# Fitting a minibinder to a bacterial CoA transferase

The site on this bacterial CoA transferase posed a mixed chemical problem. Its helices presented aromatic and aliphatic side chains that a partner could shield from water, while a strand edge and its adjoining loops offered backbone groups that needed precisely aligned hydrogen bonds. An 88-residue minibinder reached both surfaces, using its helices, a long loop and a short strand.

Target sequence: MLPLSGVTVVALEQAVAAPFATRQLADLGARVIKVERPGAGDFARDYDRTVHGESSYFVWLNRGKESIELDIKSAADRAVLDAIIDRVDVLVQNLTPGAVERLGLDAVTLRERRPVPPASIAGQEAPMGAVPRLGEHNDLLRAEFLAPRDVVGR

Starting binder sequence: MRKRKLSERFLLILEEALEMMMKNQEPFKKQIKRFDEDDDDFGFDPGRVDISVLPDDRSDEVDEIIDEAYEMGVIIGKIFKEIMEERR

Predicted starting complex, target first:
Amino acid sequence: MLPLSGVTVVALEQAVAAPFATRQLADLGARVIKVERPGAGDFARDYDRTVHGESSYFVWLNRGKESIELDIKSAADRAVLDAIIDRVDVLVQNLTPGAVERLGLDAVTLRERRPVPPASIAGQEAPMGAVPRLGEHNDLLRAEFLAPRDVVGR
Amino acid sequence: MRKRKLSERFLLILEEALEMMMKNQEPFKKQIKRFDEDDDDFGFDPGRVDISVLPDDRSDEVDEIIDEAYEMGVIIGKIFKEIMEERR
Repeated sequence: MLPLSGVTVVALEQAVAAPFATRQLADLGARVIKVERPGAGDFARDYDRTVHGESSYFVWLNRGKESIELDIKSAADRAVLDAIIDRVDVLVQNLTPGAVERLGLDAVTLRERRPVPPASIAGQEAPMGAVPRLGEHNDLLRAEFLAPRDVVGR
Repeated sequence: MRKRKLSERFLLILEEALEMMMKNQEPFKKQIKRFDEDDDDFGFDPGRVDISVLPDDRSDEVDEIIDEAYEMGVIIGKIFKEIMEERR
């Protein structure tokens, strides 16, 4: 069993530093859900085309992750993001300074919103070492996180 | 007392990361180009990483591993920004 088995991470991440950190978490067994811009995705997807038409940086940084396209400026997509955030263990982000607070996603705000640990998330394992296509997990993640929670007593 | 000792495993991973960044310079050109496309409210900083652990009930050992991954991201982000600034 890997050290981070059972840990779930949502990552509002682009480019290099944050994806590098979350890649290390994924390698140690964490489930990493990468949130990407709709259509364009992570900037890193466009850095080069040296790995069979894909960016060598993206391939290197993003093995073992799930990918969902969410526009965090959209109210509808923000509701999906909030459903994910309410059920994960870790939020990673590399937004510009001040942005996470303006979005209401800073640690103080999230801890006030989530006073108890979430129920365990059953079932989905990202394939080890697989590089996700942009939005590969859109439908699966929406189905998983928008479904009613399985909580005792309703 | 604060200790920033990376495991031997992580030092090897860091060496690989440095080799990747020195080998492929195209991202530094692309990041300079994208610098002025950022939305002030929702832009991204390629050299930054921030981690919020929620909820606060994991074992100290799991939290130490997460913190080590964070520190590796910080190191890589600084190196990436330094190379980007050299290529400006």

All structures and binding effects described here were computed, and none was measured in an experiment. Each variant was made from the best design so far, called the template, and compared with it. Mutations always refer to the binder.

## The helical face

The first variant combined F28L and A69V and gave a predicted gain. Binder Phe28 had only grazed target Tyr57, whereas leucine settled against both Tyr47 and Tyr57. At binder position 69, alanine had touched target Leu25, and the branched valine reached Ala21 and Gln24 as well. Better nonpolar fit plausibly outweighed the loss of hydrogen bonds from binder Asn24 to target Asp48 and Ser56, though neither mutation could be credited alone. Both entered the template.

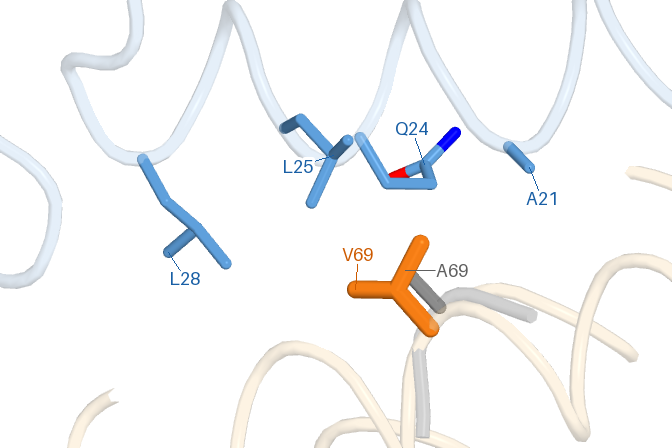
The A69V mutation, with the old side chain in gray, the new one in orange, and target Ala21, Gln24, Leu25 and Leu28 in blue. Throughout, dashed lines are the polar contacts of just the one model drawn; a bond that most other predictions lack is treated as absent in the text.

With I13R and N24D, predicted binding was essentially unchanged. Binder Ile13 had rested on target Phe20; arginine instead lay against Gln24 and formed a salt bridge with Asp27, but also approached the positive Arg23. Binder Asp24 kept the asparagine's contacts with target Tyr57 while bringing a negative charge near Asp48. Attraction and repulsion may have cancelled, and the template was retained.

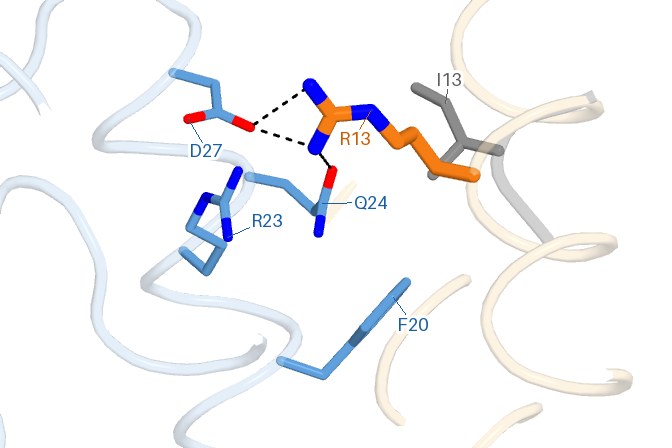
I13R beside target Phe20, Arg23, Gln24 and Asp27.

Pairing I65A with G77L caused a large predicted loss. The shortened side chain at binder position 65 still touched target Leu4. At position 77, leucine pressed on target Ala17, which glycine had scarcely reached, and binder Pro46 lost both its backbone hydrogen bond to that alanine and its contact with target Ala15. The added bulk may have displaced the binder's loop, although thinner packing at position 65 could also have contributed. Neither mutation was kept.

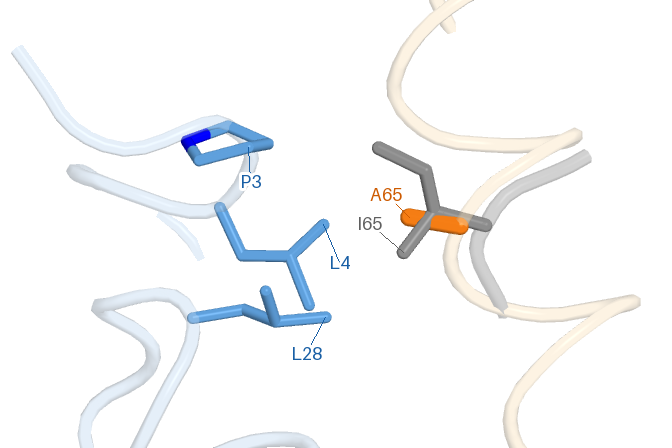
I65A with target Pro3, Leu4 and Leu28.

## The loops and their neighboring helices

Predicted affinity decreased sharply with M21Y and R48A. Binder Met21 had lain against target Trp60, but the more rigid tyrosine met Val16 instead. Trimming binder Arg48 to alanine removed a hydrogen bond to the backbone of target Leu95. Binder Pro27 also came away from target Tyr47 and Tyr57, so disruption of the aromatic patch was one possible cause. The pair was discarded.

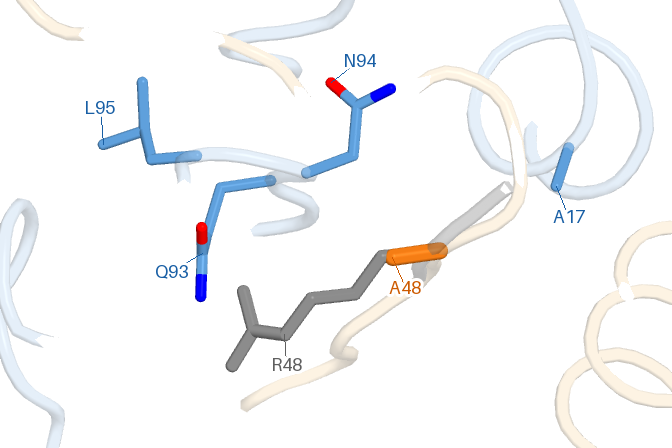
R48A near target Ala17, Gln93, Asn94 and Leu95.

The variant carrying R34W and P55N was superior by the score. Binder Arg34 had made no lasting contact in the template, while tryptophan reached target Ala15 and Tyr47. Binder Pro55 had merely brushed target Pro117; asparagine touched Pro118 and hydrogen-bonded to Asp89 through both backbone and side chain. Proline lacks a backbone NH, so replacing it may have extended the pairing beyond the end of the binder's strand. Either mutation could have supplied the gain, and both were carried forward.

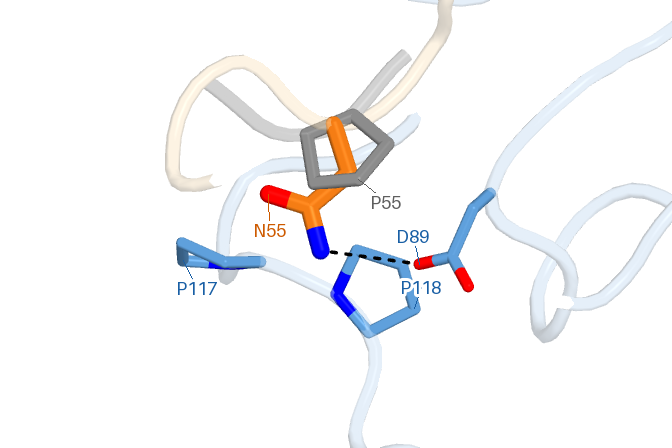
P55N alongside target Asp89, Pro117 and Pro118.

G43H and G47A together left predicted affinity about level. Histidine at binder position 43 preserved the glycine's backbone pairing with target Thr96 and added packing against it. Position 47 remained at the fringe of target Ala17. Elsewhere, hydrogen bonds from the binder's backbone to target Arg102 and Arg111 disappeared, perhaps offsetting the new packing. The template stayed as it was.

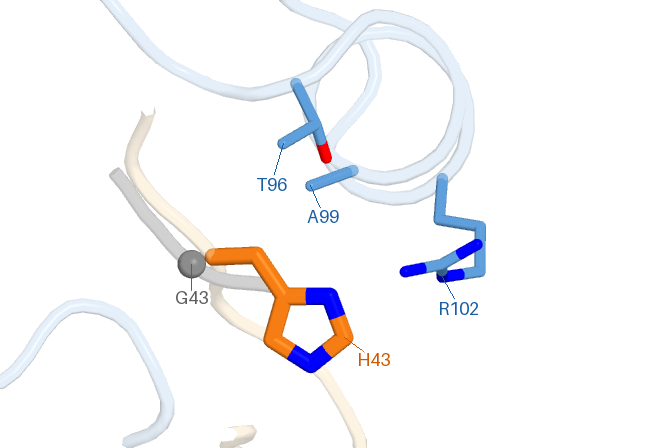
G43H with target Thr96, Ala99 and Arg102.

Predicted binding was stronger after F44Y and F80Y. Like the phenylalanines before them, binder Tyr44 lay against target Glu13, Gln14, Asn94 and Leu95, and binder Tyr80 against target Val16. A hydroxyl might suit the polar surroundings of position 44, but no new hydrogen bond appeared, and binder Trp34 lost its contact with target Tyr47. The contacts therefore did not explain the gain. Both tyrosines joined the template.

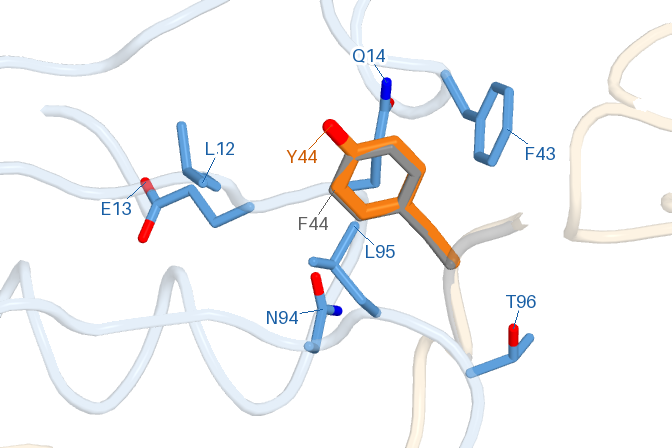
F44Y among target Glu13, Gln14, Asn94, Leu95 and their neighbors.

R9Q with A17V produced a predicted loss. Binder Arg9 had only skimmed target Asp27 and Leu28, and glutamine made no persistent contact. Binder Ala17 had fitted against both Phe20 and Trp60 of the target, whereas valine kept only Phe20. Binder Met21 also shifted from target Trp60 to Tyr57. This suggested that a branched side chain was awkward at position 17, although the two mutations were not separated. Both were dropped.

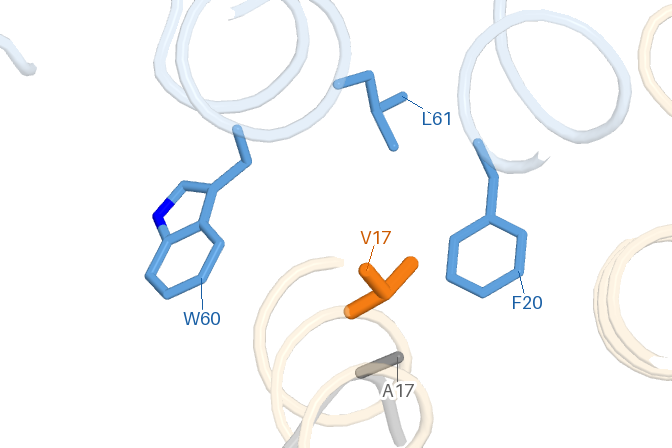
A17V next to target Phe20, Trp60 and Leu61.

## Along the strand edge and its loop

Combining G47S and S52T made no appreciable difference to predicted binding. Serine at binder position 47 stayed as peripheral to target Ala17 as glycine had been. Binder Thr52 retained the serine's backbone hydrogen bond with target Leu91 and added a contact with Ala107. Threonine generally suits strands, but the backbone was probably doing most of the work here, and the variant was not adopted.

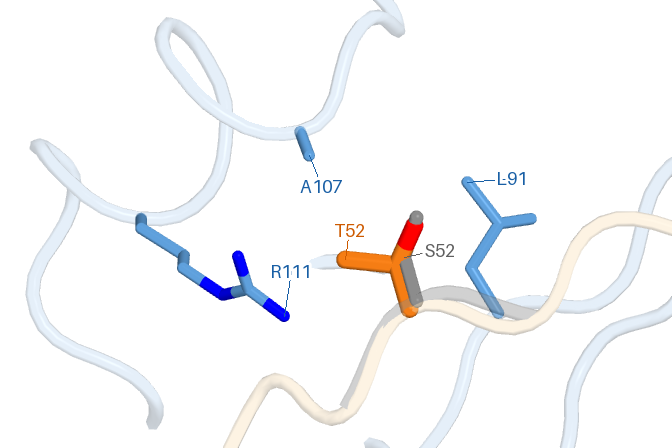
S52T with target Leu91, Ala107 and Arg111.

A variant with G43E and R48A roughly tied with the template by the score and did not replace it. Binder Glu43 maintained the backbone pairing with target Thr96, while Ala48 again gave up the hydrogen bond to target Leu95. Since R48A was tolerated here, M21Y became the likelier cause of the earlier large loss, though compensation by the glutamate could not be excluded.

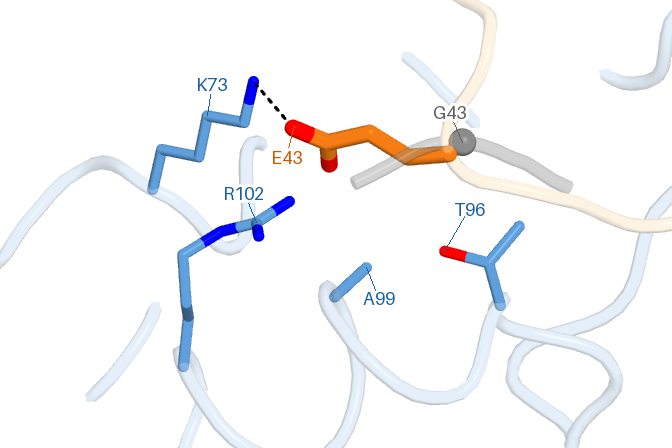
G43E near target Lys73, Thr96, Ala99 and Arg102.

## The aromatic patch and the polar margins

Predicted affinity held steady with I13A and G47A. Shortening binder Ile13 largely removed its contact with target Phe20, and Ala47 again hardly reached target Ala17. Binder Met72 picked up a contact with Phe20, which may have made up for the missing isoleucine. Neither alanine was carried forward.

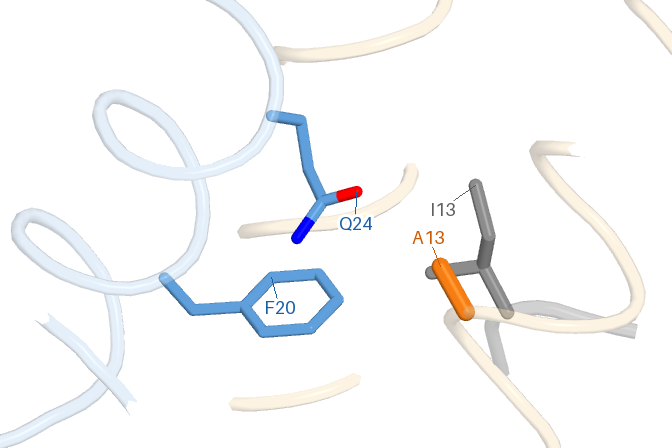
I13A beside target Phe20 and Gln24.

F35L and N55K brought neither a predicted gain nor a loss. Binder Phe35 had made only glancing contact with target Phe43, and leucine found no regular partner. At binder position 55, lysine exchanged the asparagine's hydrogen bonds to target Asp89 for a salt bridge, and also bonded to the backbone of target Arg87. One polar arrangement apparently substituted for another, leaving the template in place.

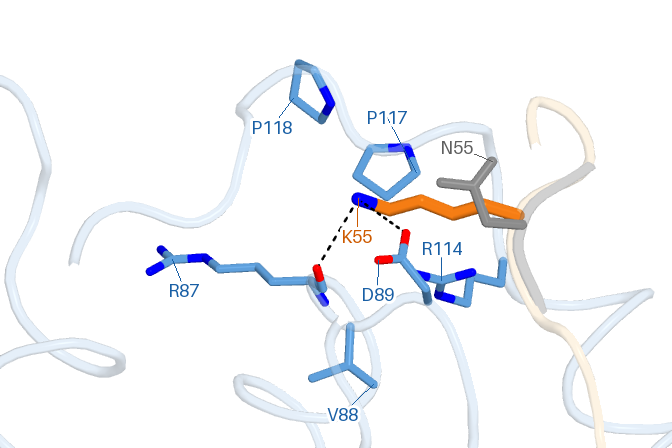
N55K with target Arg87, Asp89, Arg114 and nearby residues.

After M20Y and D41W, predicted binding was much the same. Binder Met20 had touched target Ser56 and Trp60; tyrosine kept Trp60, lay against Tyr57, and hydrogen-bonded to Ser56 and the Tyr57 backbone. Replacing binder Asp41, however, removed a salt bridge with target Lys73 and a backbone hydrogen bond to Arg102. A benefit at one site may have masked a cost at the other. The pair was set aside.

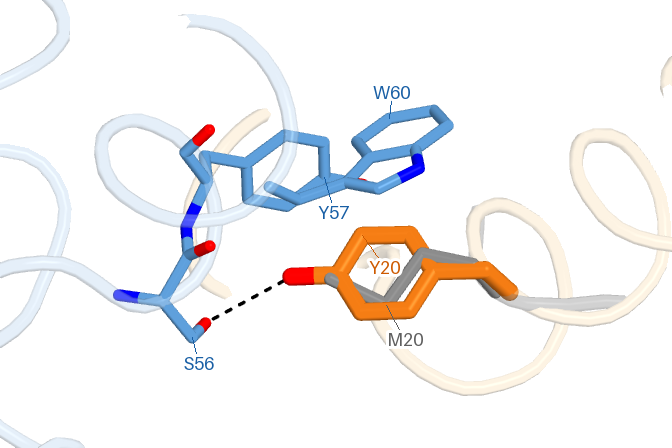
M20Y alongside target Ser56, Tyr57 and Trp60.

The W34L and I76V variant was comparable to the template by the score and was not taken up. By this stage binder Trp34 only grazed target Phe43, so leucine, which made no stable contact, probably gave up little. At binder position 76, valine still reached target Phe20 despite being one carbon smaller than isoleucine.

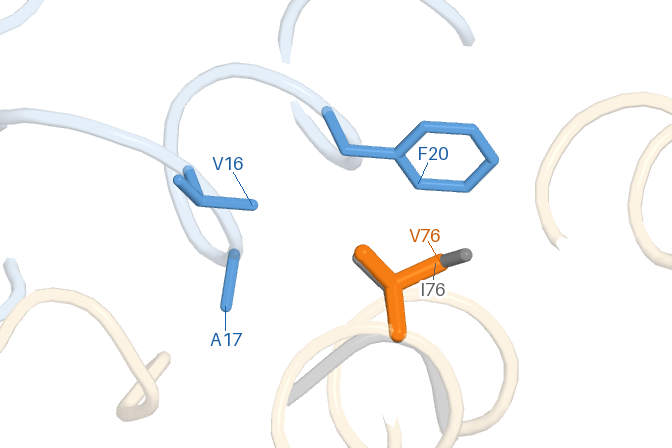
I76V near target Val16, Ala17 and Phe20.

D50L with I65V left predicted affinity about where it had been. Leucine at binder position 50 lost the aspartate's side-chain hydrogen bond to target Gln93 but preserved the backbone pairing and packing. Binder Val65 touched target Leu4, as isoleucine had. The surviving contacts appeared sufficient, and the template was unchanged.

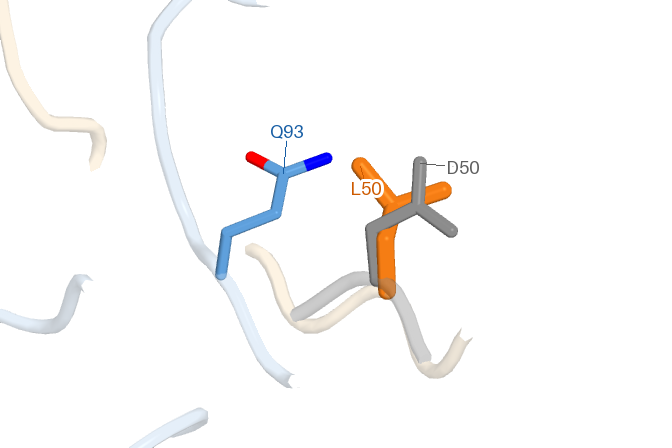
D50L beside target Gln93.

## The whole interface

The best design carried F28L, R34W, F44Y, P55N, A69V and F80Y. Its predicted binding was far stronger than that of the starting design, and its interface was modelled with confidence.

Final binder sequence: MRKRKLSERFLLILEEALEMMMKNQEPLKKQIKWFDEDDDDFGYDPGRVDISVLNDDRSDEVDEIIDEVYEMGVIIGKIYKEIMEERR

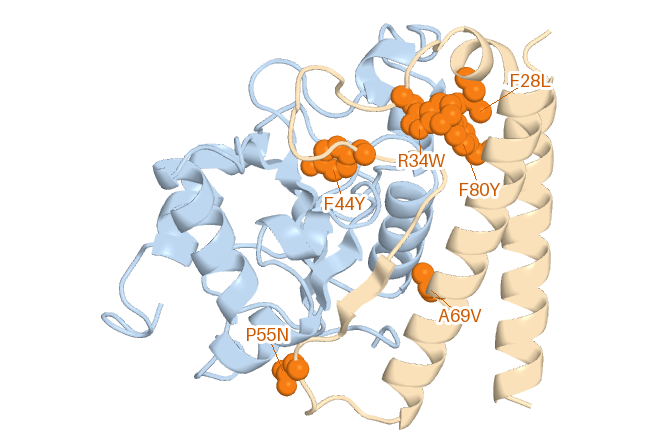
The final complex, with the target in pale blue, the binder in pale orange, and side chains that differ from the start as orange spheres.

The predictions favored a binder whose backbone followed the target's strand edge and adjoining loops, with binder positions 43, 45, 50, 52 and 54 bonding to target Thr96, Asn94, Gln93, Leu91 and Asp89, respectively. Side chains at 43, 50 and 52 could vary while that pairing survived. Binder Phe42 and Tyr44 supplied aromatic packing, and position 55 suited a polar partner for target Asp89, either asparagine or lysine.

On the helical face, the predictions favored nonpolar side chains of fitting size: binder Ala17 and Met21 against target Trp60, binder Leu28 against Tyr47 and Tyr57, and binder Val69 against Ala21, Gln24 and Leu25. Binder Tyr80 covered target Val16, while binder positions 13, 34 and 47 were permissive. Because mutations came in pairs, these individual preferences remained inferences.

The changes to avoid, by the same reasoning, were added bulk at binder positions 17, 21 and 77, and possibly trimming position 65 as far as alanine. Each predicted loss came with a larger side chain that either gave up contact with target Trp60 or appeared to pry the binder's loop away from target Ala17.